Side-chain swaps in a minibinder against LptE

The target, LPS-assembly lipoprotein LptE from Piscirickettsiaceae: MASVYGKNRQAWAFWHWLAVIGLALSLTACGFHLKGTGPNAVAGFESIKFESTGGVRPDILRALKMQLTSTDVKIVDNAAQAEVILRFSPTQYTTSRTSISGQGDAASELIKMAQPIHVQEVATEKDILDTSVQAFRDRRIDNSAALASNRELMSIQQQMAADIASQIIDRINRARAEPAK

The starting binder, a two-helix design of 63 residues: SDEYLKHKIKVIIIVIKQGIEDIEDALRKAKRNGGGEEDIKRAIREIRDIIRQTIKNIQYFLQ

The site spans target strands carrying Thr98, Leu110, Lys112 and Asp127 to Asp138, and the adjoining helix with Asp163, Gln167, Arg171 and Arg174. All complexes here are modeled, and every binding outcome is a prediction, not a measurement. Swapped residues are the binder's, and the partners they touch are the target's. Each variant is built on and compared with the current lead, initially the starting binder.

Variant 1 is Q53R+Q59G+F61V. Gln53 hydrogen-bonds to the target's Gln134 backbone and Gln167, Gln59 grazes Leu34, and Phe61 lies against Leu110 and Phe136 to Asp138. With these swaps, the binder is predicted to grip far worse. The pose shifts, Arg53 sits near target Arg171, and Val61 loses Leu110 and Arg137. Charge repulsion and reduced packing may both contribute.

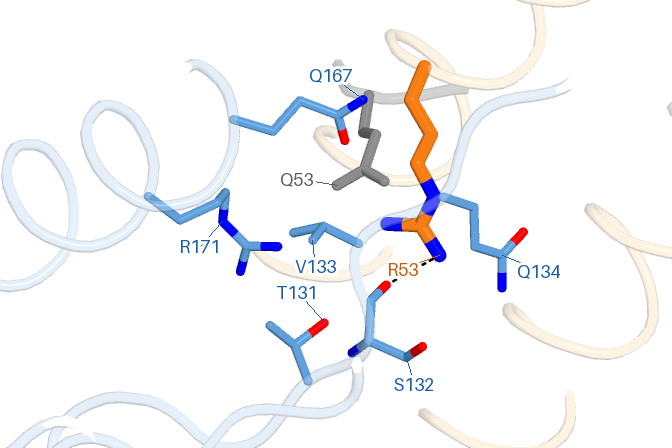
Q53R near target Gln134, Gln167 and Arg171, with the old side chain gray, the new one orange and target residues blue. Dashes in these pictures mark polar contacts in a single prediction; a bond that most other predictions lack is treated as absent in the text.

Variant 2 is E24R+R48E+Q53E. Glu24 has no lasting partner, Arg48 pairs with target Glu178, and Gln53 bonds to Gln134 and Gln167. Predicted affinity rises, making this the current lead. In a shifted pose, Arg24 and Glu48 are free of the target, while Glu53 packs against Gln167 and forms a salt bridge with Arg171. That bridge plausibly helps, though no swap is tested alone.

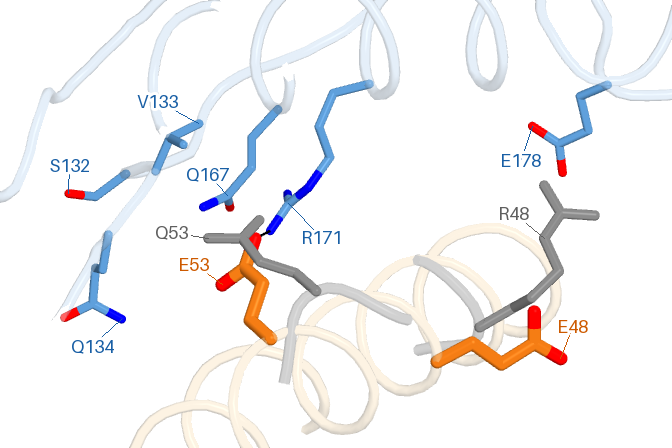
Q53E and R48E with target Gln167, Arg171 and Glu178.

Variant 3 is Q18L+I55M+Y60D. Gln18 hydrogen-bonds to target Lys112 and rests on Phe136, Ile55 touches Thr28, and Tyr60 both packs against and bonds to Arg137. Modeled association is strongly disfavored relative to the current lead. No reliable pose emerges, perhaps because leucine cannot bond to Lys112 and aspartate lacks the ring that covered Arg137.

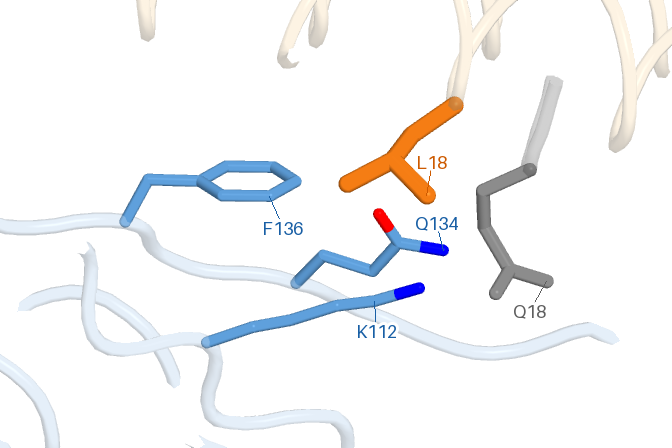
Q18L with target Lys112, Gln134 and Phe136.

Variant 4 is D22F+E46H+N57S. Asp22 hydrogen-bonds to target Gln134, Glu46 brushes Thr131, and Asn57 bonds to the Phe136 backbone. The computed grip is much weaker. Phe22 and Ser57 touch the same partners without hydrogen bonds, His46 makes only glancing contact, and binder Lys29 loses its bond to the Asp130 backbone. Packing apparently cannot replace these polar links.

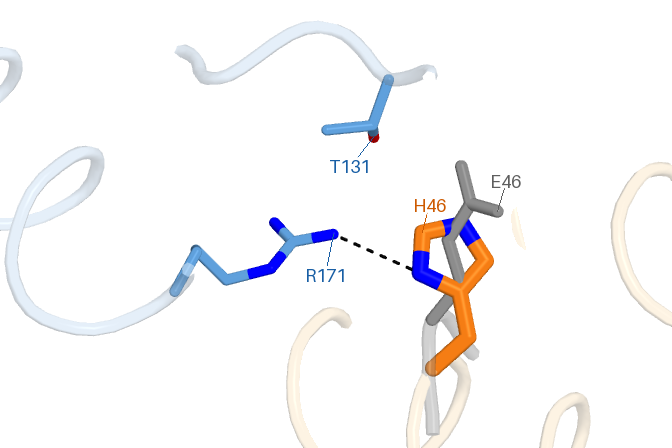
E46H with target Thr131 and Arg171.

Variant 5 is Y4E+K41L+Y60F+F61E. Tyr4 rests on target Arg140, Lys41 has no steady partner, Tyr60 holds Arg137, and Phe61 covers Leu110 and Phe136 to Asp138. Predicted affinity falls steeply, and the binder cannot be placed with confidence. Glu61 would bring charge to a partly hydrophobic patch beside Asp138, a likely liability.

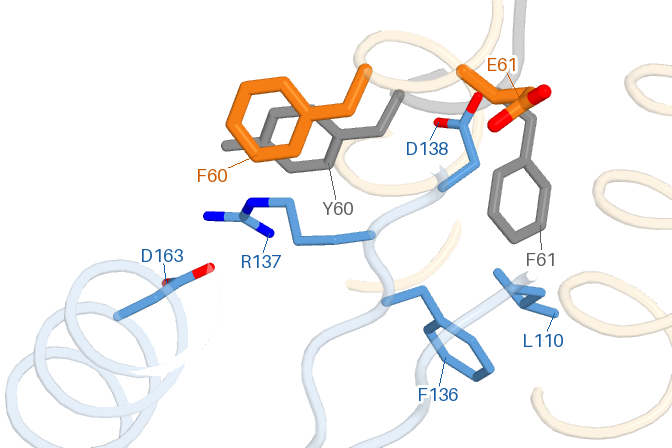
F61E and Y60F with target Leu110, Phe136, Arg137 and Asp138.

Variant 6 is Y4Q+H7Q+Q18L. Tyr4 contacts target Arg140, His7 hydrogen-bonds to Thr98, Ser108 and Asp138, and Gln18 bonds to Lys112. The prediction puts association far below the current lead's, with no dependable pose. Leu18 is again suspect, although losing two rings from the first helix could also matter.

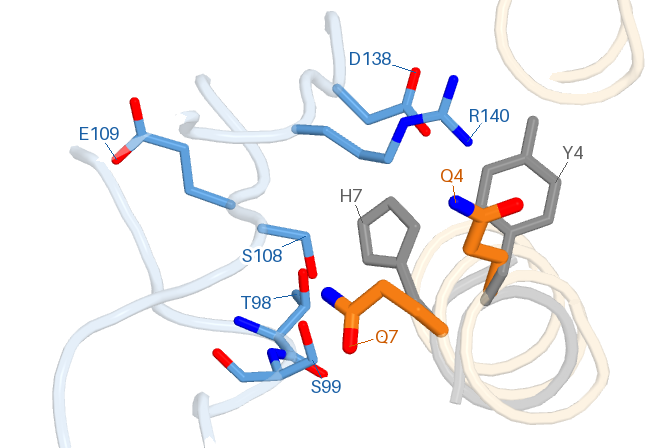
H7Q and Y4Q, laid onto the earlier pose, with target Thr98, Ser108, Asp138 and Arg140.

Variant 7 is E3R+R45E+Y60D. Glu3 skims target Ser99, Arg45 forms a salt bridge with Glu178, and Tyr60 holds Arg137. This binder is expected to grip far worse, and its placement is uncertain. Glu45 may repel Glu178, but Asp60, shared with variant 3, is another candidate.

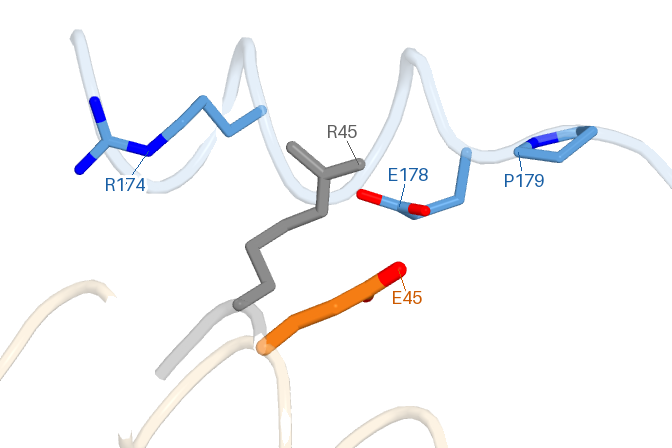
R45E with target Arg174, Glu178 and Pro179.

Variant 8 is K8L+E53Q+F61L. Lys8 pairs with target Asp138, Glu53 pairs with Arg171, and Phe61 spans Leu110 and Phe136 to Asp138. Modeled affinity rises, and this becomes the current lead. The pose moves: Leu8 has no steady partner, Leu61 keeps only Asp138, and the restored Gln53 hydrogen-bonds to Arg171 and the Gln134 backbone. Binder Arg45 and Asn57 gain bonds to the backbones of Ile128 and Gln134. Closer pairing with that strand may outweigh the lost salt bridges.

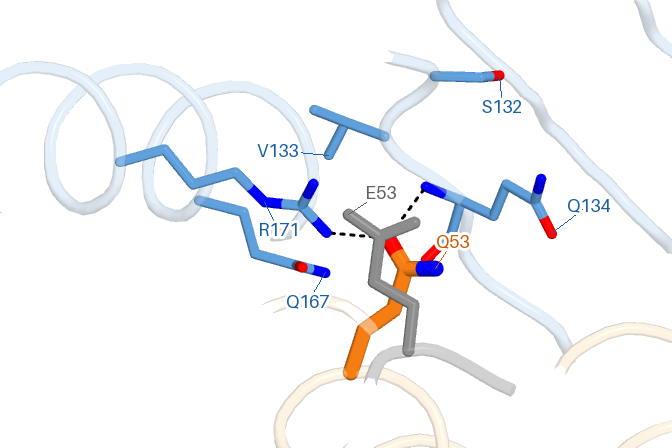
E53Q with target Gln134, Gln167 and Arg171.

Variant 9 is H7T+I20R+L27F. His7 packs against target Thr98 and bonds to Asp138, Ile20 touches Trp17, and Leu27 grazes Val20. Computed association is heavily disfavored against the current lead. The binder shifts, Thr7 hardly reaches the target, and Arg20 and Phe27 find no partners. Binder Arg45 and Glu46 lose their bonds to Ile128 and Thr131, which suggests a disturbance across the interface.

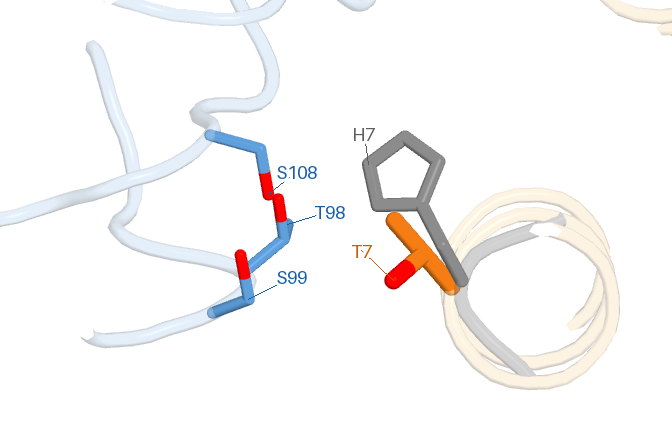
H7T, with the old binder laid onto the new pose, near target Thr98, Ser99 and Ser108.

Variant 10 is I14E+Q18N+Y60S+L61I. Ile14 lies on target Leu110, Gln18 bonds to Lys112, Tyr60 packs against Arg137, and Leu61 against Asp138. The predicted grip is worse. Asn18 keeps the Lys112 bond and adds Gln134, and Ser60 bonds to Arg137. However, Glu14 puts charge against Leu110, Ile61 makes scant contact, and binder Lys56 loses its salt bridge with Asp163. Poorer hydrophobic packing is a plausible cost.

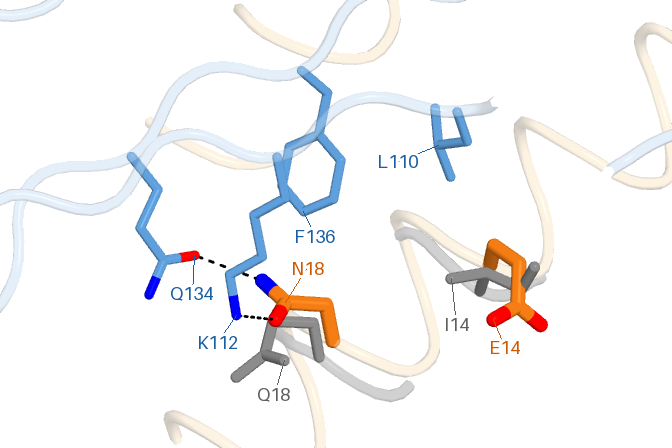
Q18N and I14E with target Leu110, Lys112, Gln134 and Phe136.

Variant 11 is E38D+R42E+R52Q+I55R. Glu38 pairs with target Lys126, Arg42 brushes Asp127, Arg52 lies against Phe32 and the like-charged Arg174, and Ile55 is free. Expected affinity falls. Asp38 and Glu42 meet the target's terminal Ala180 and Lys181, Gln52 touches Thr28, and Arg55 touches Leu25. Relieving the charge clash evidently does not suffice, perhaps because the Phe32 packing goes too, as does binder Glu46's bond to Thr131.

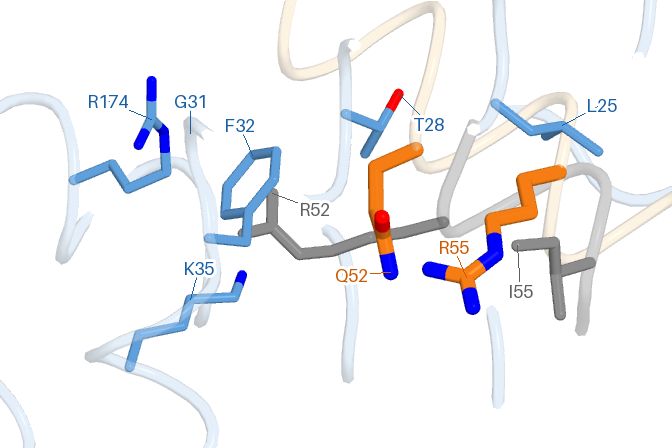
R52Q and I55R with target Leu25, Thr28, Phe32 and Arg174.

Variant 12 is Y4D+V11L+G19A+R42K. Tyr4 and Arg42 only graze target Arg140 and Asp127, Val11 rests on Thr98, and Gly19 has no partner. Predicted association is favored, so this takes over as the current lead. Leu11 reaches Thr98, Leu110 and Asp138, and Lys42 bonds to the Asp127 backbone, although binder His7 lets go of Asp138. Asp4 and Ala19 make no steady contact. Fuller packing may help, as may alanine's preference for helices.

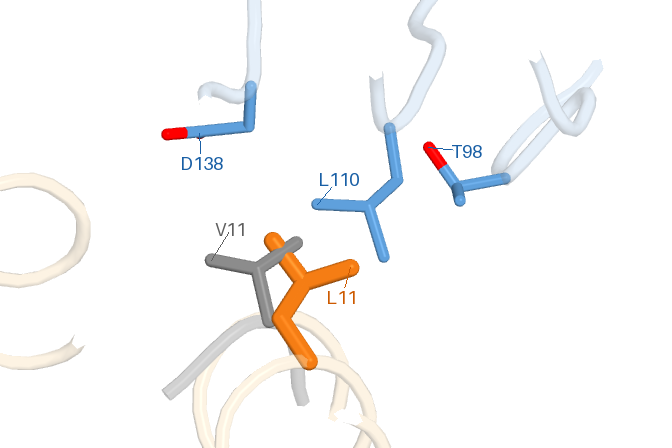
V11L with target Thr98, Leu110 and Asp138.

Variant 13 is Q18Y+K29W+E46D+D49A. Gln18, Lys29 and Glu46 hydrogen-bond to target Lys112, the Asp130 backbone and Thr131 respectively, while Asp49 pairs with Arg174. The modeled grip is far worse, with no trustworthy pose. Bulky rings and shortened side chains probably disrupt several polar links together.

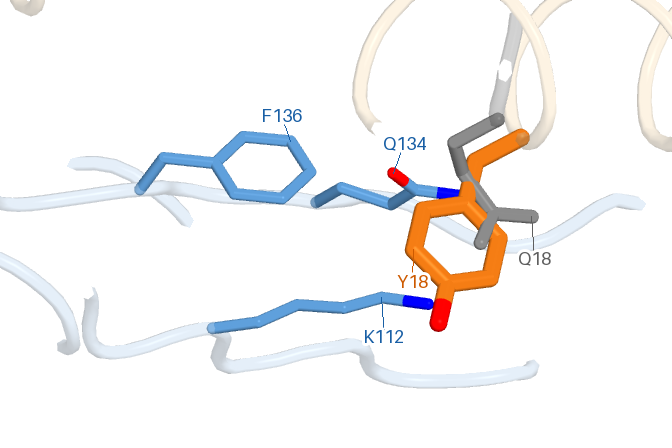
Q18Y with target Lys112, Gln134 and Phe136.

Variant 14 is I14L+K41N+K42E+Q53P. Ile14 contacts target Leu110, Lys41 rests on Ala180 and Lys181, Lys42 bonds to Asp127, and Gln53 bridges Gln134 and Arg171. Computed affinity drops sharply, and no pose is convincing. Proline likely distorts the second helix while removing central hydrogen bonds, and Glu42 may repel Asp127.

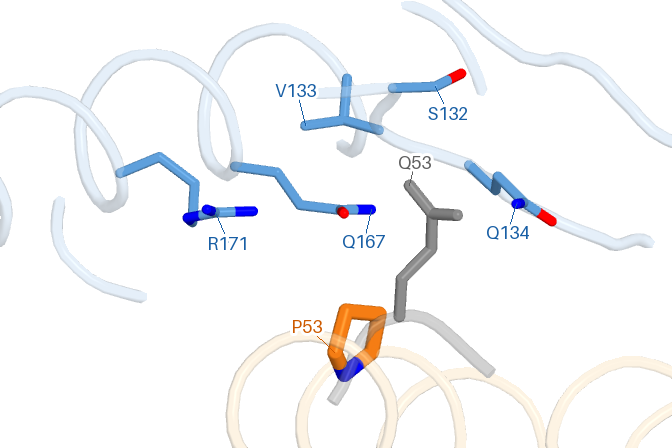
Q53P with target Gln134, Gln167 and Arg171.

Variant 15 is D22S+K29E+I55F. Asp22 bonds to target Gln134, Lys29 bonds to the Asp130 backbone, and Ile55 is free. Association is predicted to be much less favorable than the current lead's, and the pose is unresolved. Serine may be too short for Gln134, and Glu29 would face an acidic residue.

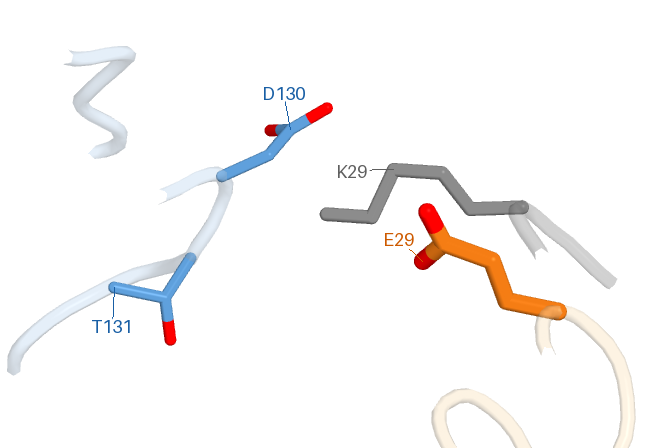
K29E with target Asp130 and Thr131.

Variant 16 is L11F+Q18L+E46M+Y60G. Leu11 sits among target Thr98, Leu110 and Asp138, Gln18 bonds to Lys112, Glu46 bonds to Thr131, and Tyr60 covers Arg137. This binder is modeled to grip much worse, without a credible placement. Phe11 may crowd its niche, but the other swaps also remove bonding groups or packing surface.

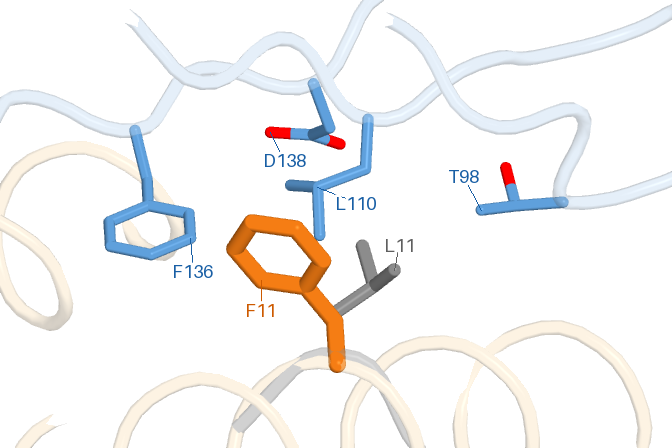
L11F, laid onto the earlier pose, with target Thr98, Leu110, Phe136 and Asp138.

Variant 17 is D4E+I14D+K56S. Asp4 is free, Ile14 lies on target Leu110, and Lys56 forms a salt bridge with Asp163. Predicted affinity falls a long way, leaving no reliable pose. As in variant 10, an acid at position 14 accompanies loss of the Asp163 pairing, so either could be responsible.

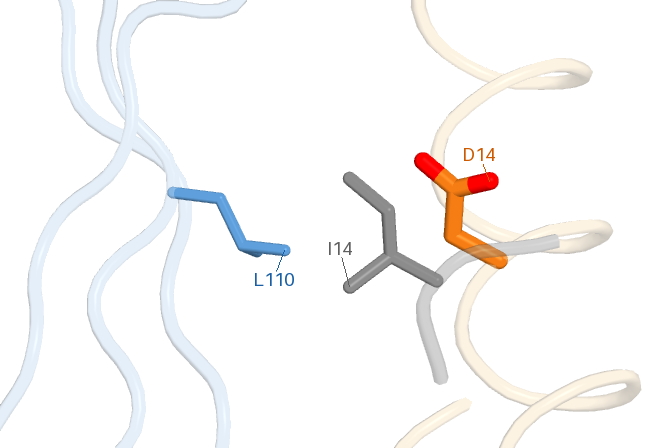
I14D with target Leu110.

Variant 18 is H7Q+L11Y+K29Y+R45E. His7 touches target Thr98, Leu11 packs between Thr98, Leu110 and Asp138, and Lys29 and Arg45 bond to the backbones of Asp130 and Ile128. Modeled association is strongly disfavored relative to the current lead, and the binder finds no clear position. A ring at 11 may again be too bulky, and both backbone bonds are probably lost.

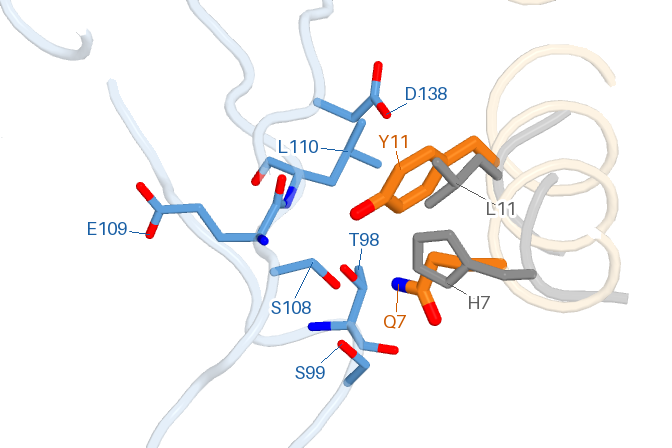
L11Y and H7Q, laid onto the earlier pose, with target Thr98, Ser108, Leu110 and Asp138.

The best design overall is variant 12, predicted to bind far better than the start, with a confidently modeled interface. It carries Y4D+K8L+V11L+G19A+E24R+R42K+R48E+F61L.

Its sequence: SDEDLKHLIKLIIIVIKQAIEDIRDALRKAKRNGGGEEDIKKAIREIEDIIRQTIKNIQYLLQ

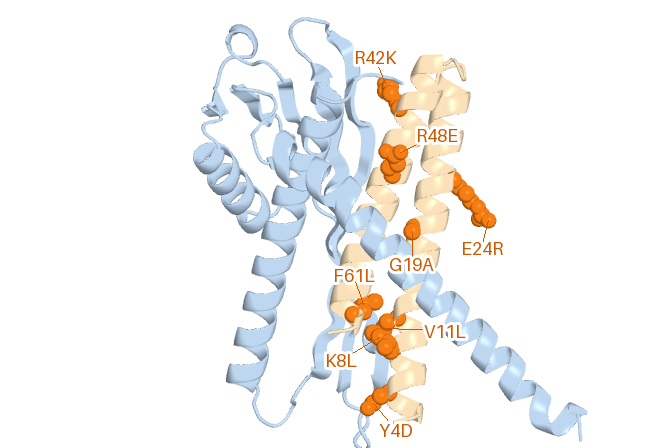
The final complex, with the target pale blue, the binder pale orange and side chains that differ from the start as orange spheres.

Because swaps always come in groups, what this target wants remains an inference. The predictions favor aliphatic side chains at binder positions 11, 14 and 15 over target Leu110 and Phe136, with binder His7 on Thr98, Tyr60 on Arg137 and Leu61 beside Asp138. They also favor hydrogen bonding along the target strand from Asp127 to Phe136, supplied by binder Asp22, Lys29, Lys42, Arg45, Glu46, Gln53 and Asn57, and an amide at 18 for target Lys112. Binder Asp49 and Lys56 complement target Arg174 and Asp163, and position 53 accommodates glutamine or glutamate beside target Arg171.

The predictions disfavor designs with aromatic rings at binder position 11, leucine or tyrosine at 18, acids at 14, 29, 42, 45 or 61, arginine or proline at 53, or any tested replacement of Tyr60.